The target is a DUF4180 domain-containing protein from Alphaproteobacteria, and the sequence shown may be a single domain of it. Its binding site is a mostly helical surface with some adjoining loop residues. The binder is a nanobody.

Target: MSTYTLPAAGPPIATEDDARDVVGDALGQGAELVVIPVERLSPDFFRLGTGLAGAVLQKFTNYRLRVAIVGDISAYAAKSAPLRDFVRESNRRGEVRFLASEAEL

Starting nanobody: QVQLQESGGGLVQAGDSLRLSCTTSGSISSFNFVGWFRQAPGEEREFGASIKSDGRTYYADSVKGRFTISRDNAKNTVYLQMNSLKAEDTAVYYCAALGLDPDDPLGEDLYWGQGTQVTVSS

Folding the sequences together gives this model.
């Protein structure tokens, strides 16, 4: 499976347009899986009330790209039961996975 | 309306070269990427090569070192130079382009050409 891994250093994905740019890079490389370090996501992504997670992830789903979000989200998850529920369901479905490290890919 | 027109396909022998062309109806700089995907009979369409608006290029492992993608912005044309062709390169080659307009109300903004057949005899 072809994988596009974003570098940990770089501007955060904070808008739908940022996600579209990543999708373009992924499709243009022939990737089927996109690996996104947590550091590359705006903190608003993890505040589900903003709607950013849904908007961003839908862009990947529209082009049938799988997503792995890699890194420590415990600080966000400790403060949000909706986020914990979202992560659990997302991991169960497997199209978008939240992983502690790349070793879990 | 974006139009992509491929040309340059044909029947060749293993080891031969071919150059494919993809002419776009608009400026190449208006796309996130323009690239080539291919589909052999009974298989899913697979990535071959691409060139981004900033000039970066990408290749599938199966073609790296043998295929070269390039562009001529004045002619709105992207080329795929295919060297050292093998029987497993036999496929319909599709030009594809991803638009840069995030506000497109019509949804899908990945455009495809009609395809050009490449057949490599062993």
């Amino acid at each position: 499976m072809s994988t596009y891994t974003l570098p940990a250093a770089g501007p955060p994905i904070a808008t739908e347009d940022d996600a579209r740019d990543v999708v373009g890079d992924a499709l243009g490389q022939g990737a089927e899986l996109v690996v996104i370090p947590v550091e590359r996501l705006s903190p608003d992504f993890f505040r589900l009330g903003t709607g950013l997670a849904g908007a961003v992830l839908q862009k990947f789903t529209n082009y049938r790209l799988r997503v792995a979000i890699v890194g420590d989200i415990s600080a966000y998850a400790a403060k949000s039961a909706p986020l914990r529920d979202f992560v659990r369901e997302s991991n169960r479905r497997g199209e978008v996975r939240f992983l502690a490290s790349e070793a879990e890919l | 309306q974006v139009q992509l027109q491929e040309s340059g396909g044909g029947l060749v022998q293993a080891g031969d070269s071919l150059r494919l062309s993809c002419t776009t109806s608009g400026s190449i700089s208006s796309f996130n990427f323009v690239g080539w995907f291919r589909q052999a009979p009974g298989e899913e369409r697979e990535f071959g090569a691409s060139i981004k608006s900033d000039g970066r290029t990408y290749y599938a492992d199966s073609v790296k070192g043998r295929f070269t993608i390039s562009r001529d912005n004045a002619k709105n044309t992207v080329y795929l130079q295919m060297n050292s062709l093998k029987a497993e390169d036999t496929a319909v080659y599709y030009c594809a382009a991803l638009g840069l307009d995030p506000d497109d109300p019509l949804g899908e903004d990945l455009y495809w050409g009609q395809g050009t057949q490449v057949t490599v005899s062993s």

Every structure and every effect on binding described here comes from computer prediction, not measurement. Residues are numbered sequentially along each chain, not by an antibody scheme. Each design makes one substitution in the running best, initially the starting nanobody, and is compared with it.

Q: What does Tyr58Thr do in the nanobody's CDR2?

A: Computed binding goes down sharply. Tyr58 rests against the target's Gln29, whereas the threonine design has no reliably modelled placement. The lost ring contact may matter in this starting design, but the cause is uncertain.

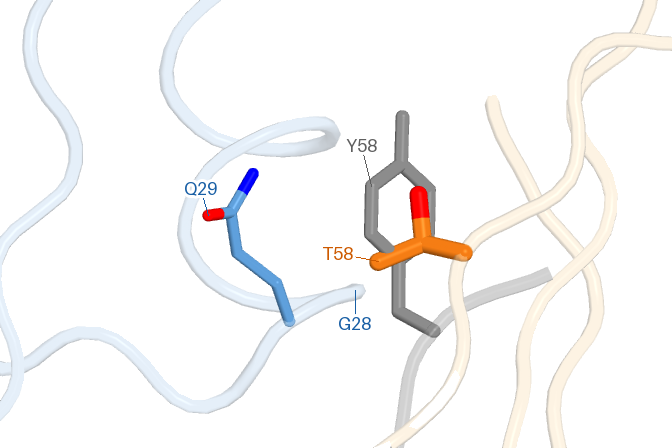
Tyr58Thr near the target's Gly28 and Gln29, with the old side chain gray, the new one orange and target residues blue. Throughout, dashed lines are the polar contacts of just the one model drawn; some don't hold up in repeat predictions, and the text doesn't count them.

Q: How does Lys52Phe, also in CDR2, fare?

A: It is predicted to improve binding and becomes the running best. Lysine's salt bridge to the target's Asp25 gives way to a ring lying against Asp25 and Gly28. Glycine leaves the helix backbone exposed, and covering it plausibly outweighs losing both the bridge and a backbone hydrogen bond from the binder's Gly99 to the target's Arg20.

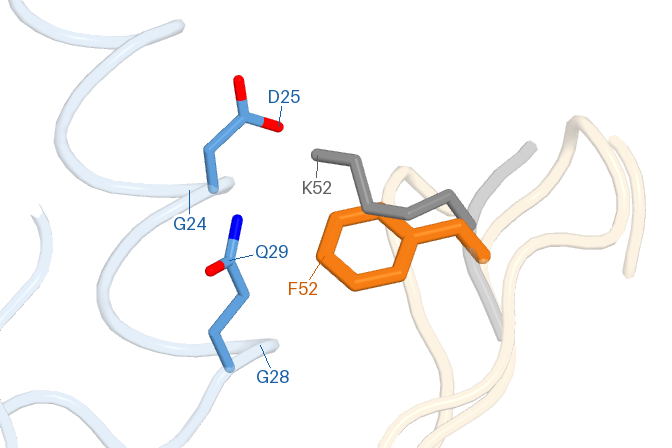
Lys52Phe with the target's Gly24, Asp25, Gly28 and Gln29.

Q: What follows from Phe33Met in CDR1?

A: The design is a much poorer predicted binder. Phe33 lies against the target's Leu27 and Gly28, while methionine yields no dependable docking. A flexible chain may be unable to replace the flat ring, although both are hydrophobic.

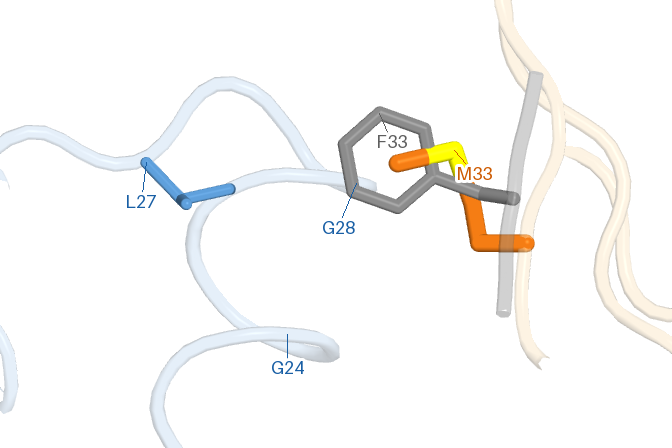
Phe33Met beside the target's Gly24, Leu27 and Gly28.

Q: What is the effect of Asp109Ser in CDR3?

A: Computed binding is essentially unchanged, and the substitution is not kept. Aspartate and serine both only graze the target's Tyr63, so the charge seems dispensable here. A new contact between the binder's Leu106 and the target's Asn62 brings no evident benefit.

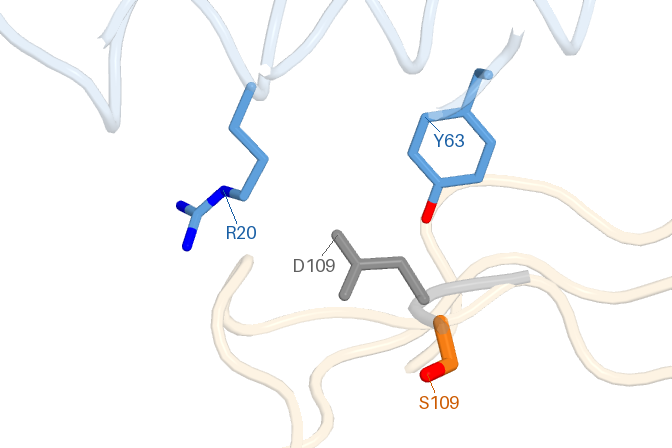
Asp109Ser with the target's Arg20 and Tyr63.

Q: How does the design respond to Ser50Gly in CDR2?

A: This is predicted to impair binding severely. Ser50 touches the target's Gly28 and hydrogen-bonds to its backbone. Glycine has no hydroxyl to offer, which may explain why the complex can no longer be modelled with confidence.

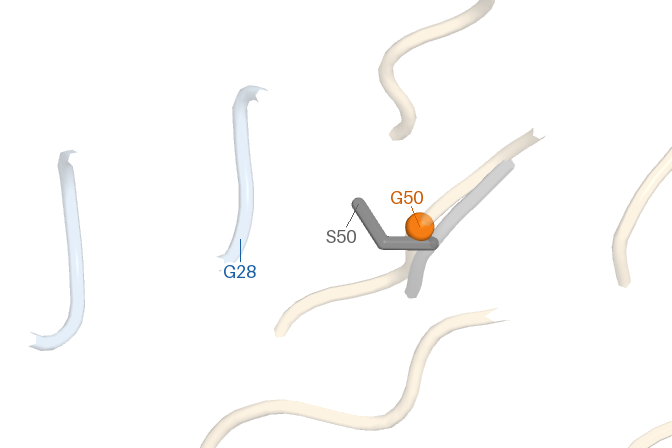
Ser50Gly, laid onto the earlier design's pose, by the target's Gly28.

Q: What happens with Tyr58Arg in CDR2?

A: Computed binding drops steeply. Tyrosine's contact with the target's Gln29 is replaced by no trustworthy arrangement at all. A long, charged side chain may suit this spot poorly, though there are no new contacts to show why.

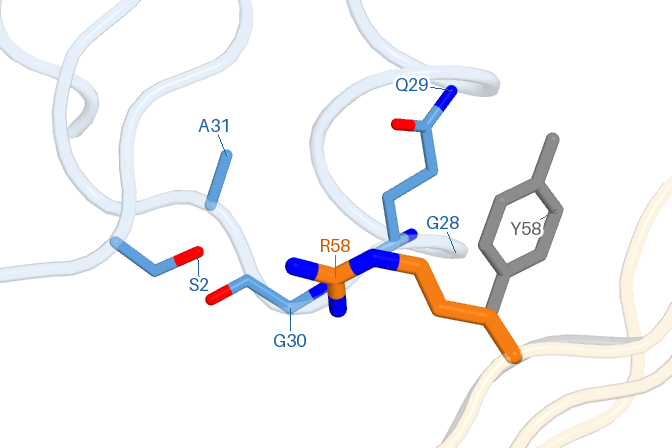
Tyr58Arg, laid onto the earlier design's pose, near the target's Gly28, Gln29 and Gly30.

Q: Where does Phe33Trp in CDR1 lead?

A: It gives a far poorer predicted binder. Phenylalanine sits on the target's Leu27 and Gly28, but the tryptophan design finds no convincing position. Being aromatic is apparently not enough, perhaps because the larger ring does not fit.

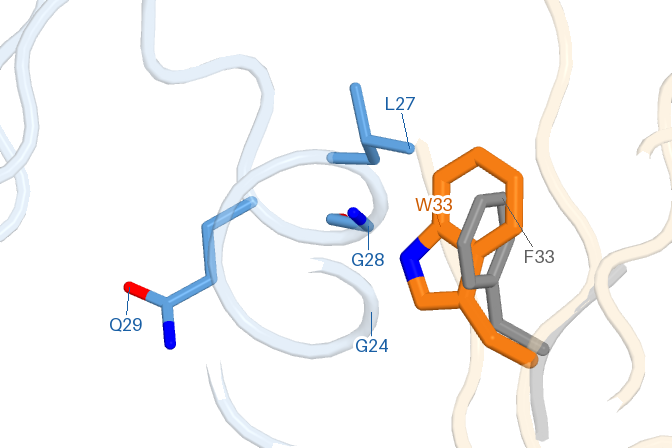
Phe33Trp, laid onto the earlier design's pose, with the target's Gly24, Leu27 and Gly28.

Q: What does Asn32Arg do in CDR1?

A: It is predicted to boost binding and joins Phe52 in the running best. Asparagine merely brushes the target's Gly24 and Asp25. Arginine lies against Asp21 and Gly24 and forms salt bridges with Asp21 and Asp25. These acids are one helical turn apart, so a long, positive side chain can reach both.

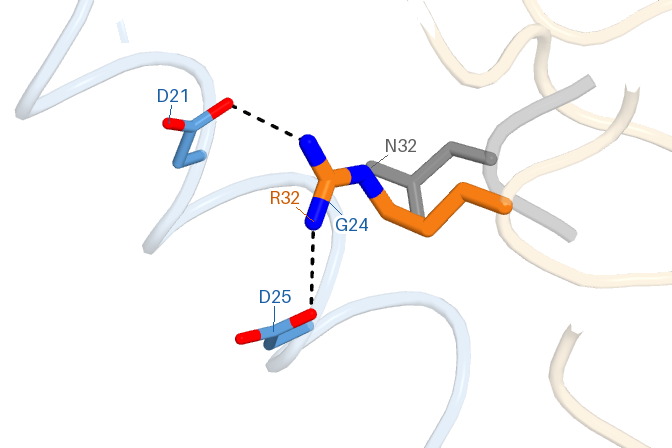
Asn32Arg with the target's Asp21, Gly24 and Asp25.

Q: How does Arg32Gly at the same position compare?

A: Computed binding falls a long way. Glycine makes no lasting contact, giving up the bridges to the target's Asp21 and Asp25 and the packing on Gly24. The binder's Pro102 and Glu108 also lose the target's Arg20, suggesting that Arg32 helps seat the wider interface.

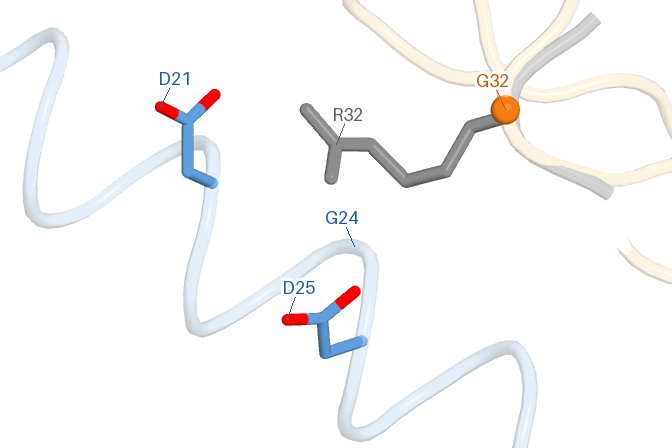
Arg32Gly beside the target's Asp21, Gly24 and Asp25.

Q: What does Ser50Gly do with Arg32 present?

A: It is again predicted to diminish binding greatly. The hydrogen bond to the backbone of the target's Gly28 is removed, and the placement becomes unreliable. Arginine's salt bridges apparently cannot compensate.

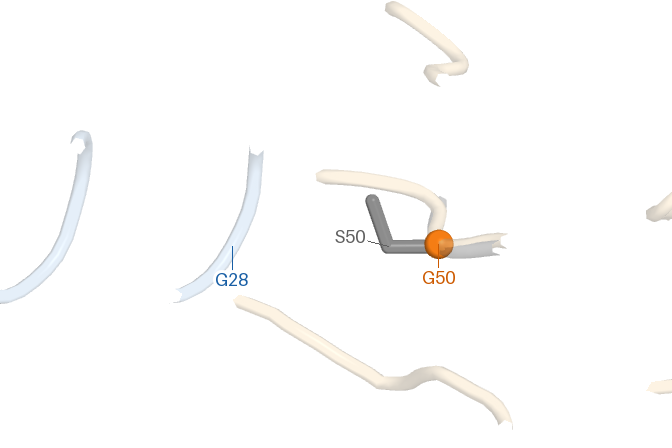
Ser50Gly, laid onto the earlier design's pose, next to the target's Gly28.

Q: What comes of Phe33Leu in CDR1?

A: This design is a much poorer predicted binder. Leucine touches the target's Gly24 instead of Leu27 and Gly28. The binder's Ser50 gains packing on Gly28, and its Glu108 bridges to the target's Lys59, but neither makes up the loss. Taken with methionine and tryptophan, this points to a need for phenylalanine's particular shape.

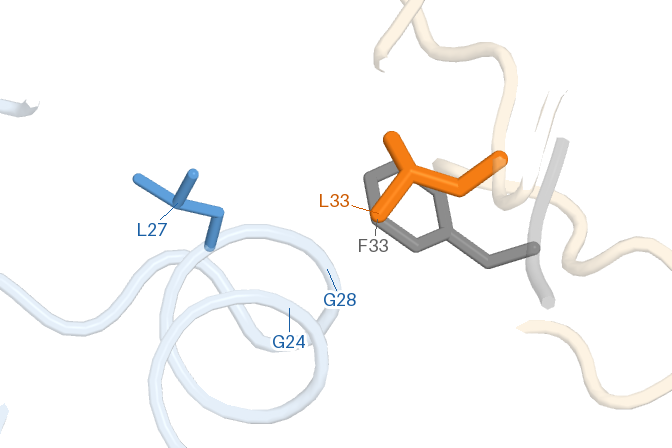
Phe33Leu with the target's Gly24, Leu27 and Gly28.

Q: How does Phe52Trp in CDR2 fare?

A: Computed binding goes down heavily. Tryptophan keeps the contacts with the target's Asp25 and Gly28, adds Gln29 and hydrogen-bonds to the Gly28 backbone, while the binder's Glu44 bridges to the target's Arg64. However, the binder's Arg32 loses its packing on Asp21 and Gly24, and its Phe33 leaves Leu27. The bulkier ring probably gains its contacts by displacing more valuable ones.

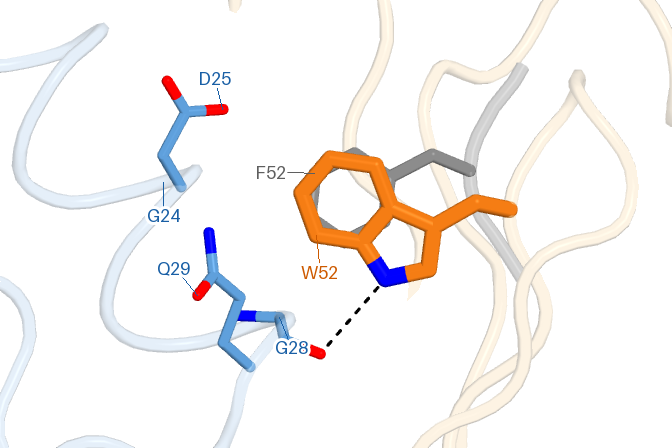
Phe52Trp among the target's Gly24, Asp25, Gly28 and Gln29.

Q: What is the result of Leu98Phe in CDR3?

A: The design is a far better predicted binder and becomes the running best. Leucine reaches only the target's Gly24, whereas phenylalanine spans Arg20, Val23, Gly24, Leu27 and Tyr63. Filling this largely nonpolar patch likely explains the gain. The binder's Phe33, Ser50 and Asp109 also pick up contacts, while its Pro102 and Glu108 lose some.

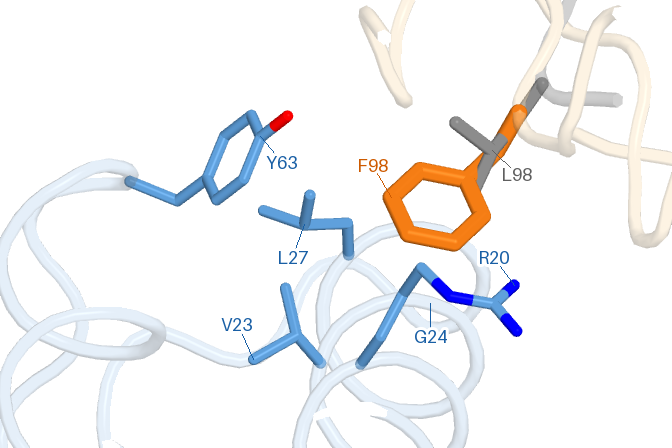
Leu98Phe with the target's Arg20, Val23, Gly24, Leu27 and Tyr63.

Q: What does Arg32Lys do in CDR1?

A: Computed binding holds about level, and arginine stays. Lysine lacks arginine's hydrogen bond to the backbone of the target's Asp21 but preserves the salt bridges to Asp21 and Asp25, with some reshuffling of CDR3 contacts. Positive charge and reach appear to be what counts.

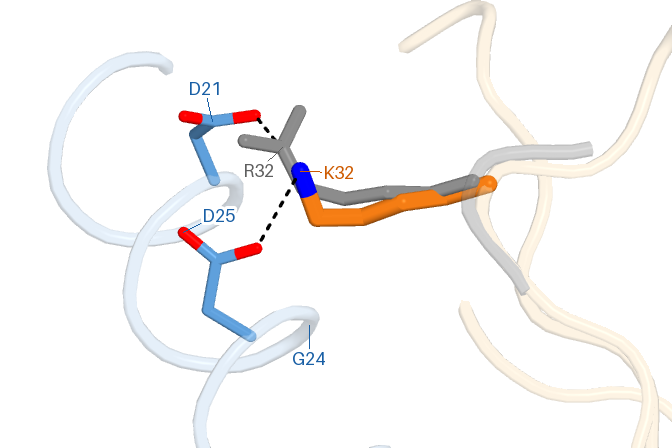
Arg32Lys near the target's Asp21, Gly24 and Asp25.

Q: What happens when Phe52Lys restores the original CDR2 residue?

A: It is predicted to impair binding, so phenylalanine remains. The salt bridge to the target's Asp25 returns, but the ring's packing on Asp25 and Gly28 is gone. As before, covering this surface seems worth more than pairing its charge from this position.

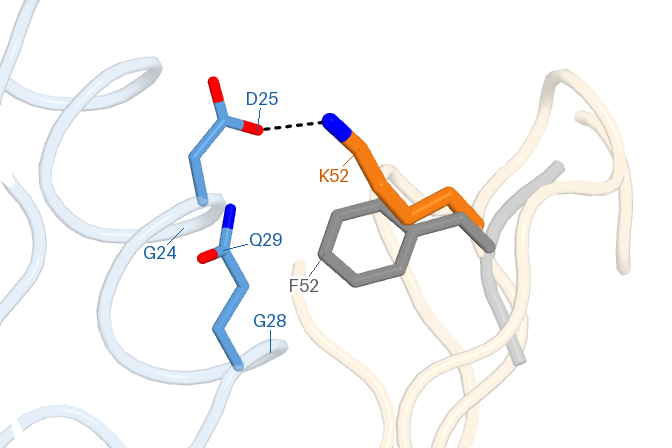
Phe52Lys with the target's Gly24, Asp25, Gly28 and Gln29.

Q: What is the effect of Leu100Glu in CDR3?

A: Predicted binding hardly moves, and leucine is retained. Both side chains lie against the target's Arg20. Glutamate adds a salt bridge to it but also comes near the target's negative Asp17, so attraction and repulsion may cancel.

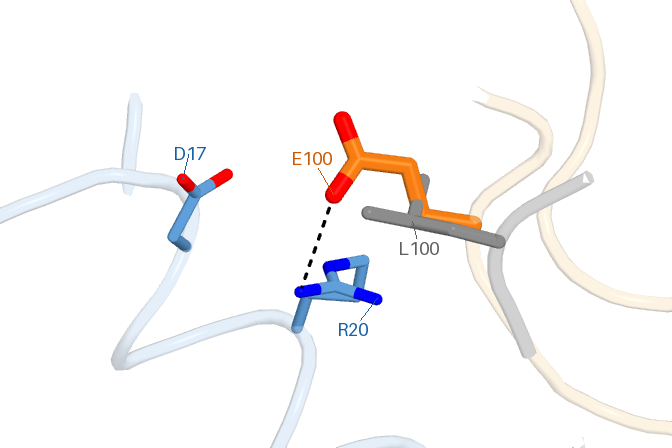
Leu100Glu beside the target's Asp17 and Arg20.

Q: How does Tyr58Ser in CDR2 compare?

A: Computed binding is about the same, and tyrosine stays. Serine still touches the target's Gln29, so the ring is not essential here. The contacts do not explain why threonine and arginine fare so differently, although those designs lack Arg32 and Phe98, which may make the interface more forgiving.

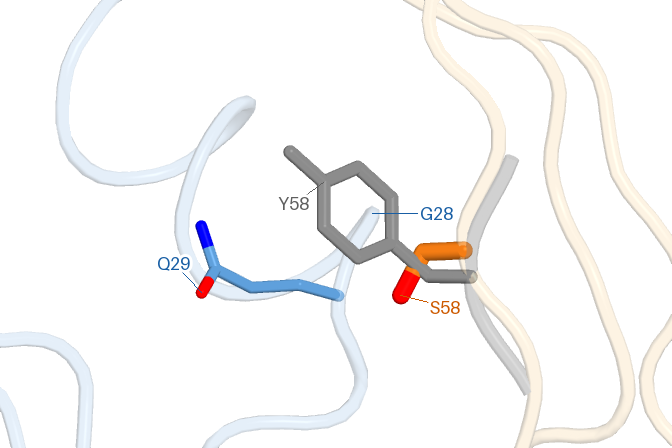
Tyr58Ser with the target's Gly28 and Gln29.

Q: What follows from Phe98Trp in CDR3?

A: Predicted binding is largely unaffected, and the substitution is not adopted. Tryptophan covers the same target residues, Arg20, Val23, Gly24, Leu27 and Tyr63, while the binder's Arg32 loses its hydrogen bond to Asp21 and its packing on Gly24. The patch seems to accept the larger ring without rewarding it.

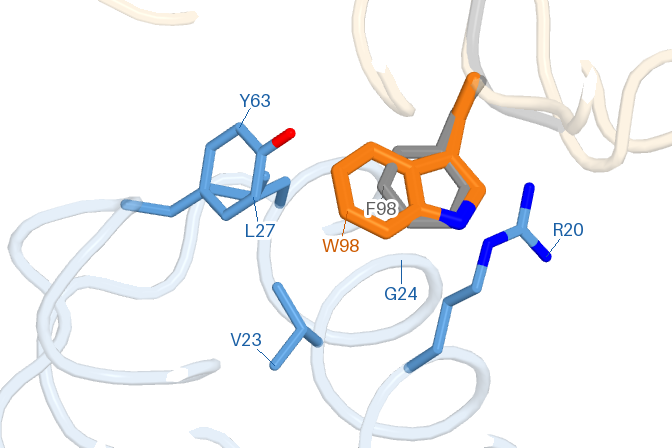
Phe98Trp against the target's Arg20, Val23, Gly24, Leu27 and Tyr63.

The best design overall carries Asn32Arg, Lys52Phe and Leu98Phe. It is a far better predicted binder than the starting nanobody, and its interface is modelled with confidence.

Final nanobody: QVQLQESGGGLVQAGDSLRLSCTTSGSISSFRFVGWFRQAPGEEREFGASIFSDGRTYYADSVKGRFTISRDNAKNTVYLQMNSLKAEDTAVYYCAAFGLDPDDPLGEDLYWGQGTQVTVSS

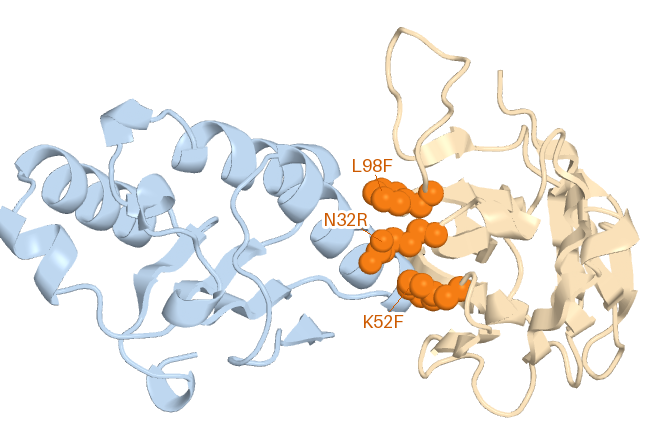
The final complex, with the target pale blue, the binder pale orange and side chains that differ from the start as orange spheres.

For this target, the predictions favor aromatic rings over the helix face around Gly24, Leu27 and Gly28, with a positive charge beside its acids. Binder position 98 calls for phenylalanine or tryptophan on the patch between the target's Arg20, Leu27 and Tyr63. At binder positions 33 and 52, phenylalanine does best of the residues tried. Position 32 favors arginine or lysine, reaching the target's Asp21 and Asp25, and position 50 favors serine, hydrogen-bonded to the target's Gly28 backbone. The binder's framework Phe47 also lies against the target's Gly28, Gln29 and Gly30, but is never varied.

The predictions argue against glycine at binder positions 32 and 50, tryptophan at 33 and 52, and methionine or leucine at 33. Position 58 tolerates serine in the final design, but threonine and arginine are risky there. Adding a negative charge at 100 or removing one at 109 makes little computed difference.